# Mutating a minibinder against the flagellar export chaperone FliS

The starting design is an 82-residue minibinder whose three helices and connecting loops lie against the largely helical surface of FliS, a flagellar export chaperone from Oscillospiraceae.

Target sequence: MNPYQKYMQQSVTTMTPGQLLIALYDKAITEINKAIIFIEEKDIPRAHNSIMRVSDIVDALDAHLKVKYEISDNLAALYQYFRERLVQANVKKDPEILKEILPMITDLRDAFFEANKLVK

Starting binder: MSREEIERELRRALQEFLEGDDAIISPSSRVLAGLMLAMVFFEGEDDEELRREREDIIREAVERILPTPSRRDGFRPRRAAQ

Computed backbone of the complex, before any changes:
Amino acid sequence: MNPYQKYMQQSVTTMTPGQLLIALYDKAITEINKAIIFIEEKDIPRAHNSIMRVSDIVDALDAHLKVKYEISDNLAALYQYFRERLVQANVKKDPEILKEILPMITDLRDAFFEANKLVK
Amino acid sequence: MSREEIERELRRALQEFLEGDDAIISPSSRVLAGLMLAMVFFEGEDDEELRREREDIIREAVERILPTPSRRDGFRPRRAAQ
């Protein structure tokens, strides 16, 4: 086990639930940026894999979101939009779709980051 | 499932995902992530005003994001609040 793997494991074990949620968003942003680069380099297998990881994260964030609140409905609709755009980006290998949704995901991450400051 | 069990399983799944280049988020981890989101941001602490403030932050961001021209093609608002 290298020191960085051991350090990463300890960080996750001490993160709050909100911090873990934000970590998922940060991973999605990283993978989107990687996918854009891989598409531009014509590395189609790696672009595919990065886009699929983003899709998996979006599915995880959307899973079993309750439709009790007005915000829950709109958030679910937004996650559905991300899923549809990610499918198209992957089918077309179109980095402009990824560049369009990247700031949307970033804004959403920043909102959860601010909301997490209000969690005790 | 208790809150502590949910948190433990989510941490295990996230650790696996963050450590691997080819990690896949399992169906059970997606359920746990959804439950954590509901517990932390929508149904979390007992303070109703803090919960409402957190929801307002998220709602305002979602509303800012959603009014794009492409929203009509993929967006389906659930409630027609008039």
């Amino acid at each position: 086990m290298n020191p960085y793997q051991k350090y990463m494991q300890q960080s996750v074990t001490t993160m709050t639930p909100g911090q873990l949620l934000i970590a998922l968003y940060d991973k999605a942003i990283t993978e989107i940026n990687k996918a854009i680069i891989f598409i531009e380099e014509k590395d189609i297998p790696r672009a595919h894999n990065s886009i699929m990881r983003v899709s998996d994260i979006v599915d995880a964030l959307d899973a079993h979101l309750k439709v009790k609140y007005e915000i829950s409905d709109n958030l679910a609709a937004l996650y559905q939009y991300f899923r549809e755009r990610l499918v198209q980006a992957n089918v077309k290998k179109d980095p402009e779709i990824l560049k369009e949704i990247l700031p949307m995901i970033t804004d959403l991450r920043d909102a959860f980051f601010e909301a997490n400051k209000l969690v005790k | 499932m208790s809150r502590e069990e949910i948190e433990r399983e989510l941490r295990r799944a996230l650790q696996e995902f963050l450590e691997g280049d080819d990690a896949i988020i399992s169906p059970s981890s997606r359920v746990l992530a959804g439950l954590m989101l509901a517990m932390v941001f929508f149904e979390g602490e007992d303070d109703e005003e803090l919960r409402r403030e957190r929801e307002d932050i998220i709602r305002e961001a979602v509303e800012r994001i959603l009014p794009t021209p492409s929203r009509r093609d993929g967006f389906r608002p659930r409630r027609a609040a008039q």

Residues belong to the binder unless labelled as target or FliS. Helix 1 sits near the target's N-terminus, helix 2 and the following loop meet FliS A60, P17 and F112, and helix 3 runs from FliS L118 toward L78.

All structures and binding effects here are computed and would need confirming by experiment. Each candidate is built from, and compared with, the best design so far, called the parent.

## L35R

With L35R, the binder is predicted to bind FliS much more tightly. Neither side chain at this helix 2 position holds a steady target contact, so direct contacts do not explain the gain. Elsewhere, F17 reaches target R53 and G34 forms a backbone hydrogen bond with target A60, suggesting an indirect effect. This candidate becomes the parent.

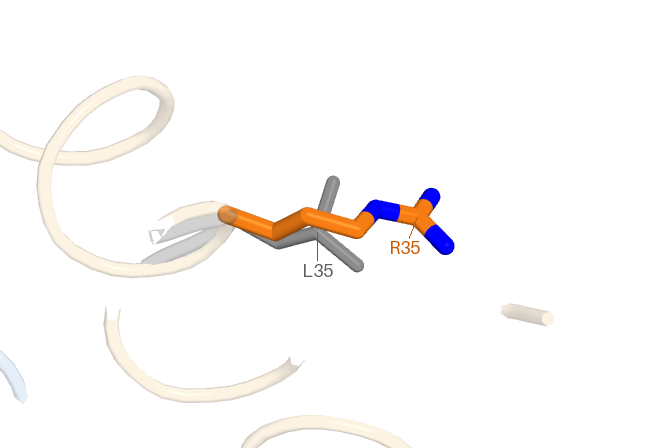
L35R, with the old side chain gray and the new one orange; target residues, otherwise blue, are too distant to appear. Throughout, dashed lines are the polar contacts of just the one model drawn; a bond that most other predictions lack is treated as absent in the text.

## R30A + F42L

Modelling suggests that, upon R30A + F42L, the binder loses affinity. Alanine in helix 2 removes the salt bridge to target D56. Loop residue 42 keeps target I71 but, as the smaller leucine, loses target Y69, L75 and F112. Either loss could be responsible.

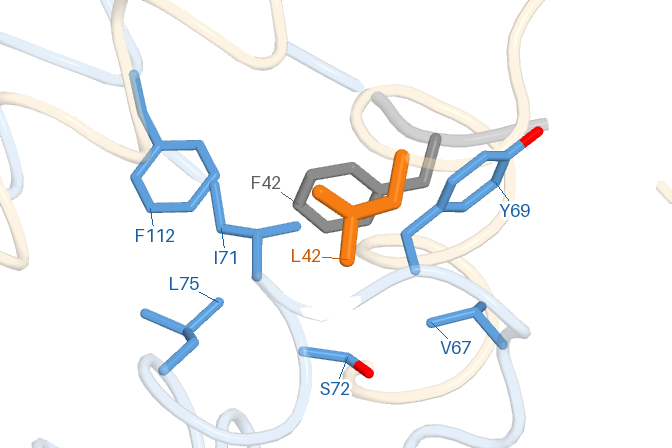
F42L among target Y69, I71, L75 and F112.

## L37G + V40A + F42L + E43A

Candidate L37G + V40A + F42L + E43A shows a large loss in computed affinity. Side chains shrink across the end of helix 2 and its loop. G37 only grazes the target, A40 leaves target P17 and V119, L42 retains only target Y69, and A43 scarcely reaches that tyrosine. Lost hydrophobic packing is a plausible cause.

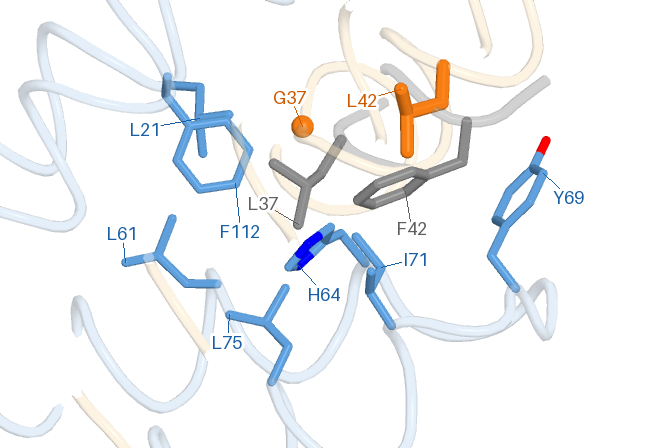
F42L and L37G with target L21, Y69 and F112.

## M39P

Introducing M39P is expected to lower binding. M39 has no stable target contact in this parent, and proline merely brushes target Y69. Lacking a backbone NH, proline may distort helix 2, which would fit nearby L37 losing target F112.

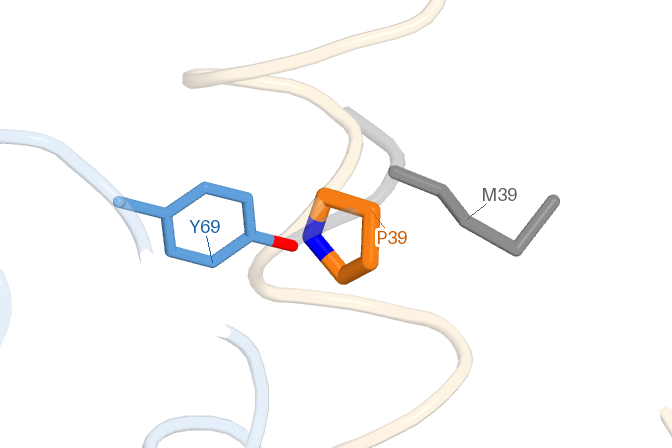
M39P beside target Y69.

## R11Y + A23V + F41L + E63Q

For R11Y + A23V + F41L + E63Q, predicted binding deteriorates sharply versus the parent. Loop residue F41 nestles among target G18, L21, F112, A115, N116 and V119, whereas leucine keeps only target F112. Y11 preserves a hydrogen bond to the target M15 backbone but leaves target V12 and T13. V23 trades a backbone hydrogen bond to target R53 for packing, and Q63 has no steady partner. The lost aromatic fit is a likely but unisolated contributor.

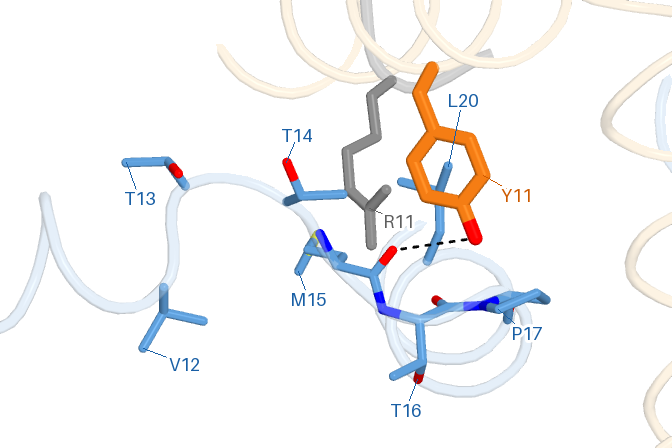
R11Y near target V12, T13, M15 and T16.

## E19I + I25L + V31D + I58V

With E19I + I25L + V31D + I58V, the modelled binder holds FliS more tightly. In helix 1, a glutamate that hardly met the target becomes an isoleucine resting against target Q5, M8 and Q9. In helix 2, D31 adds a hydrogen bond to target H64. These additions may outweigh L25 losing target A60 and V58 losing target A115. All four mutations carry forward.

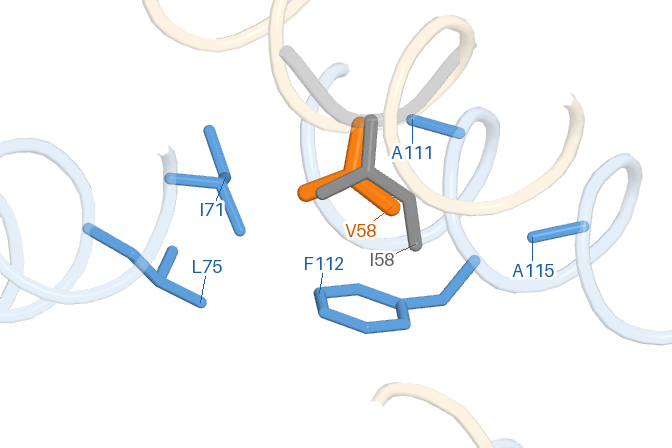
I58V with target I71, F112 and A115.

## R11V + F41V

Modelling suggests that R11V + F41V costs a great deal of affinity. Valine cannot replace arginine's hydrogen bonds to the backbone of target V12 and M15. At position 41, it reaches only target F112. The short, branched side chain probably serves both sites poorly.

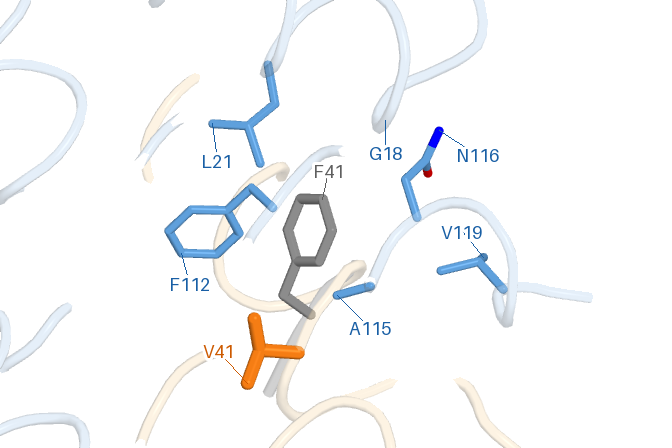
F41V with target G18, L21, F112 and V119.

## M36E + T68R

Candidate M36E + T68R shows a gain in predicted affinity. Helix 2 residue 36 gives up target P17, and loop residue 68 has no lasting contact before or after. The benefit may be indirect: L37 now meets target P17, L10 meets target L20, and the F17 backbone hydrogen-bonds to target K27. Both mutations join the parent.

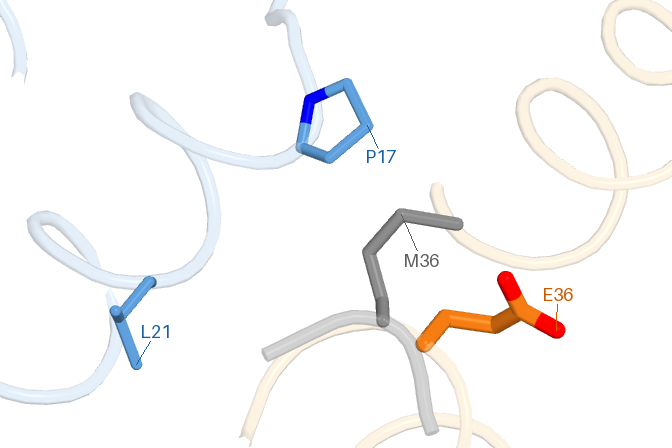
M36E near target P17 and L21.

## L10W + D31S + E53L + R54E

Introducing L10W + D31S + E53L + R54E is expected to lower binding greatly. No reliable bound structure emerges, so the new contacts are unknown. In the parent, L10 touches target L20, D31 hydrogen-bonds to target H64, and E53 and R54 lie against target L118. Reversing the charge of R54, which also bonds to that leucine's backbone, is one possible cause.

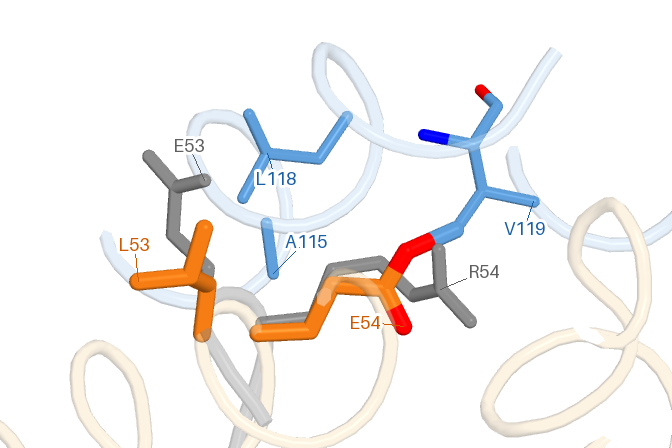
R54E and E53L with target A115, L118 and V119.

## R59L + R76Y

For R59L + R76Y, computed binding falls far below the parent's. L59 in helix 3 keeps target I71 and adds target E70 and N74, while loop position 76 remains without a steady partner. These contacts do not explain the drop, although hydrogen bonds to target Q9 and K27 disappear elsewhere.

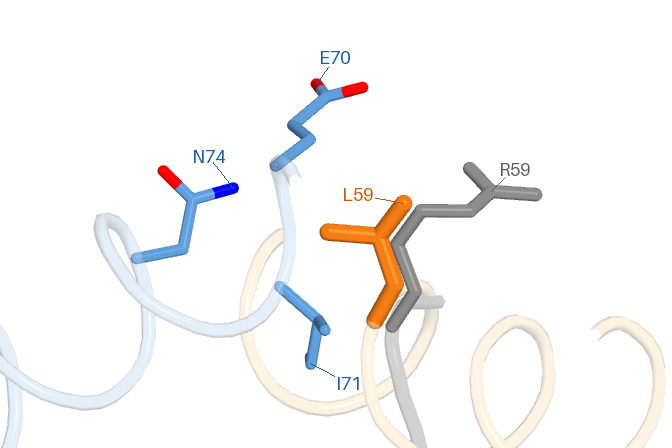
R59L beside target E70, I71 and N74.

## I57K + A80V

With I57K + A80V, the binder is predicted to bind less tightly. Helix 3 residue 57 keeps target E114 but shifts from target A111 to A115 and L118. Position 80 makes no consistent contact either way. Despite the nearby glutamate, this mostly nonpolar patch may suit isoleucine better.

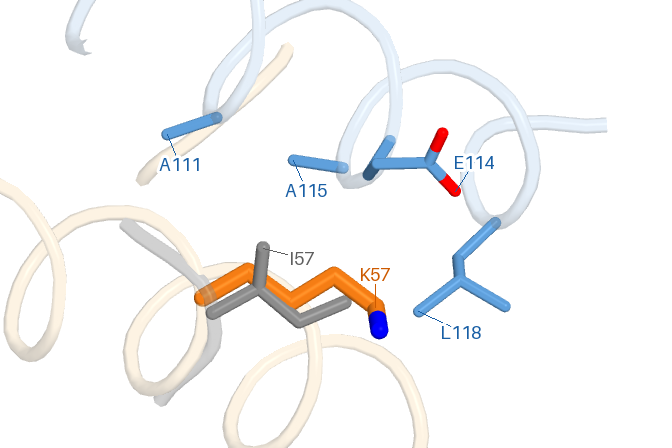
I57K with target A111, E114, A115 and L118.

## R35P + E55R + I65D + L66H

Modelling suggests that, upon R35P + E55R + I65D + L66H, the binder loses much of its affinity. D65 leaves target L78 and L108 and places a negative charge near target D107, while H66 loses target N74, A77 and L78. Repulsion and lost packing probably contribute. R55 reaches target Y69, and P35 still touches target H64 but may strain helix 2.

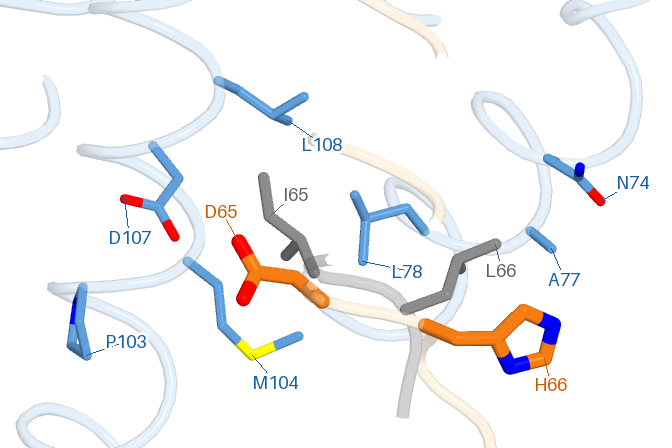
I65D and L66H near target L78, M104, D107 and L108.

## L14F + F41Y + L50R + Q82R

Candidate L14F + F41Y + L50R + Q82R shows a large loss in modelled affinity. Tyrosine adds only a hydroxyl, yet residue 41 loses target A115, N116 and V119. R50 exchanges packing against target L118 for a possibly repulsive approach to target K120. F14 moves from target L20 to L24, and R82 has no stable partner.

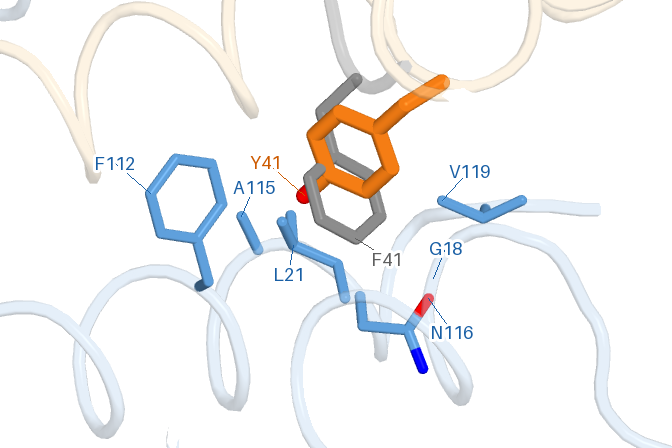
F41Y among target G18, L21, F112 and N116.

## A38L + E55Q

Introducing A38L + E55Q is expected to leave binding about the same. The larger residue 38, in helix 2, swaps target L61 for L21 and F112, all of them hydrophobic. Helix 3 residue 55 loses a faint contact with target I71. The parent is retained.

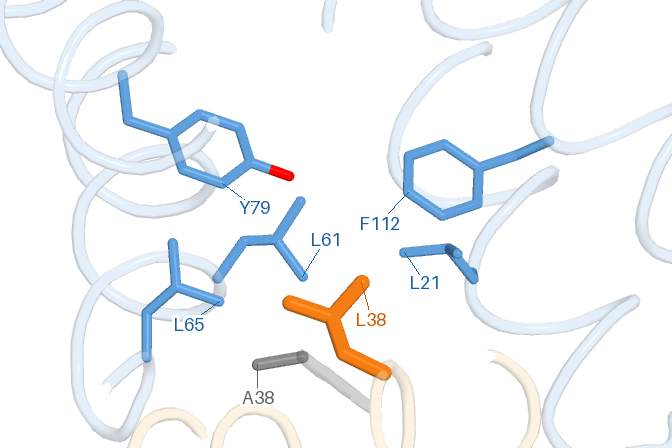
A38L with target L21, L61 and F112.

## I19H + L50W + L66H + Q82H

For I19H + L50W + L66H + Q82H, predicted binding deteriorates steeply. H19 hydrogen-bonds to the target M8 backbone but loses target Q5 and Q9. H66 leaves the patch around target L78 and only skims target M104. W50 keeps target L118, and H82 has no lasting contact. Polar histidine may be a poor substitute at aliphatic positions 19 and 66.

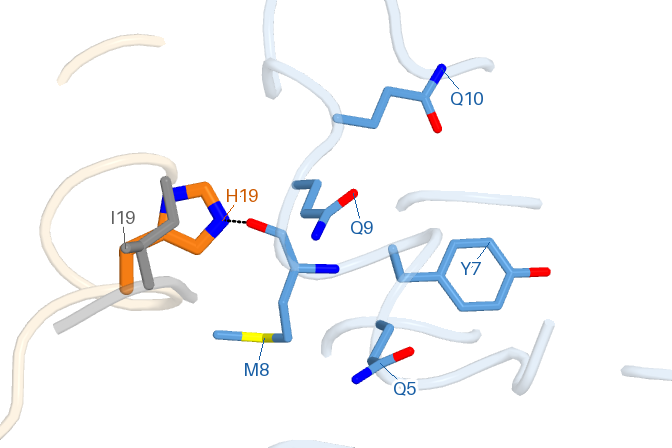
I19H beside target Q5, M8 and Q9.

## F41W + E43W

With F41W + E43W, the binder is computed to bind far less tightly. W41 retains only target F112, suggesting that the larger ring does not fit phenylalanine's site. In the same loop, W43 forfeits a salt bridge to target K66.

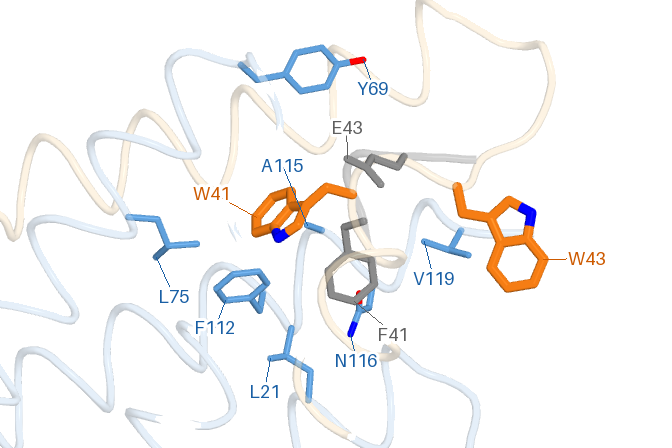
F41W and E43W with target L21, Y69 and F112.

## R11N + A23I + E43M + V62L

Modelling suggests a large loss of affinity upon R11N + A23I + E43M + V62L. N11 keeps the hydrogen bond to target M15 but seems too short to cover target V12 and T13. M43 trades the salt bridge to target K66 for contact with target V67. L62 exchanges target L78 for I71, while residue 23 still only grazes target R53.

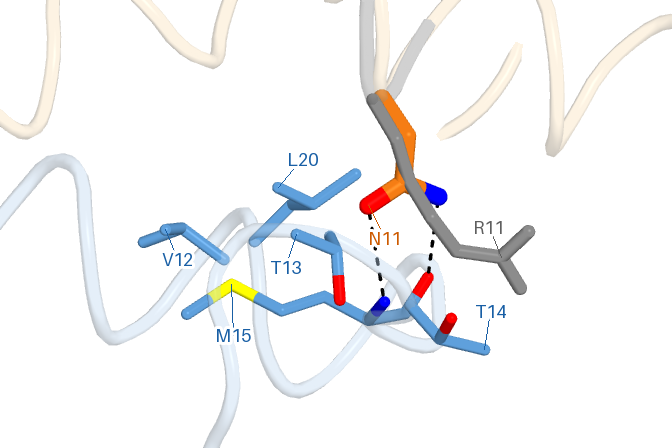
R11N near target V12, T13 and M15.

## R11L + L25V + R30K + V62P

Candidate R11L + L25V + R30K + V62P shows a severe loss in predicted affinity. Its placement on FliS is too uncertain for contacts to be read. Leucine lacks arginine's side-chain hydrogen-bond donors, and proline may disrupt helix 3 beside target L75 and L78. The milder changes at 25 and 30 alter residues that face target D56 in the parent.

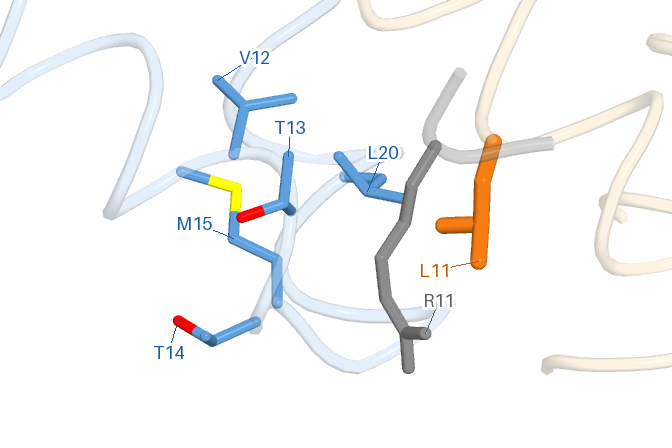
R11L with target V12, T13 and M15.

## E55Q

Introducing E55Q alone is expected to lower binding greatly. Glutamate and glutamine both make only glancing target contacts, which do not explain so large an effect. Elsewhere, F17 loses its hydrogen bond to target K27, L37 leaves target L20, and F41 leaves target V119. Since A38L + E55Q is roughly neutral, A38L may compensate, or the prediction may be sensitive to small shifts in pose.

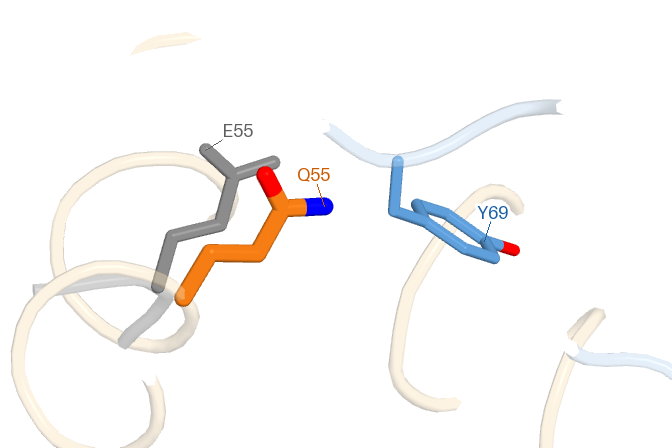
E55Q beside target Y69.

## The final design

The best design carries E19I + I25L + V31D + L35R + M36E + I58V + T68R. It is predicted to bind far better than the starting design, and its interface is modelled with confidence.

Final binder: MSREEIERELRRALQEFLIGDDAILSPSSRDLAGRELAMVFFEGEDDEELRREREDIVREAVERILPRPSRRDGFRPRRAAQ

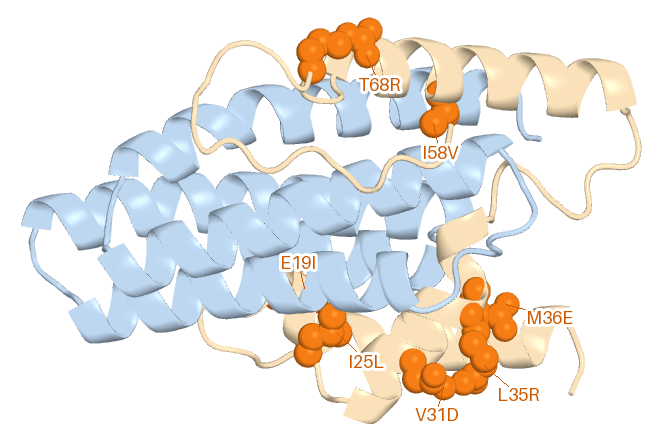
The final complex, with FliS pale blue, the binder pale orange and side chains that differ from the start as orange spheres.

## What FliS wants from a binder

The predictions favor phenylalanine at 41, between target L21, F112 and their neighbors; smaller, larger and more polar replacements all lose contacts. They also favor F42 and aliphatic side chains at 19, 37, 50, 57, 62, 65 and 66. Around this packing, the preferred polar residues are R11 against target V12, T13 and M15, R30 with target D56, D31 with target H64, E43 with target K66, and R54 at the target L118 backbone. Most of these preferences are inferred from combined mutations.

Positions with little direct contact also matter: single mutations favor arginine over leucine at 35 and glutamate over glutamine at 55. The predictions argue against prolines in the helices, trimming the hydrophobic stretch from 37 to 42, and placing like charges beside target D107 or K120.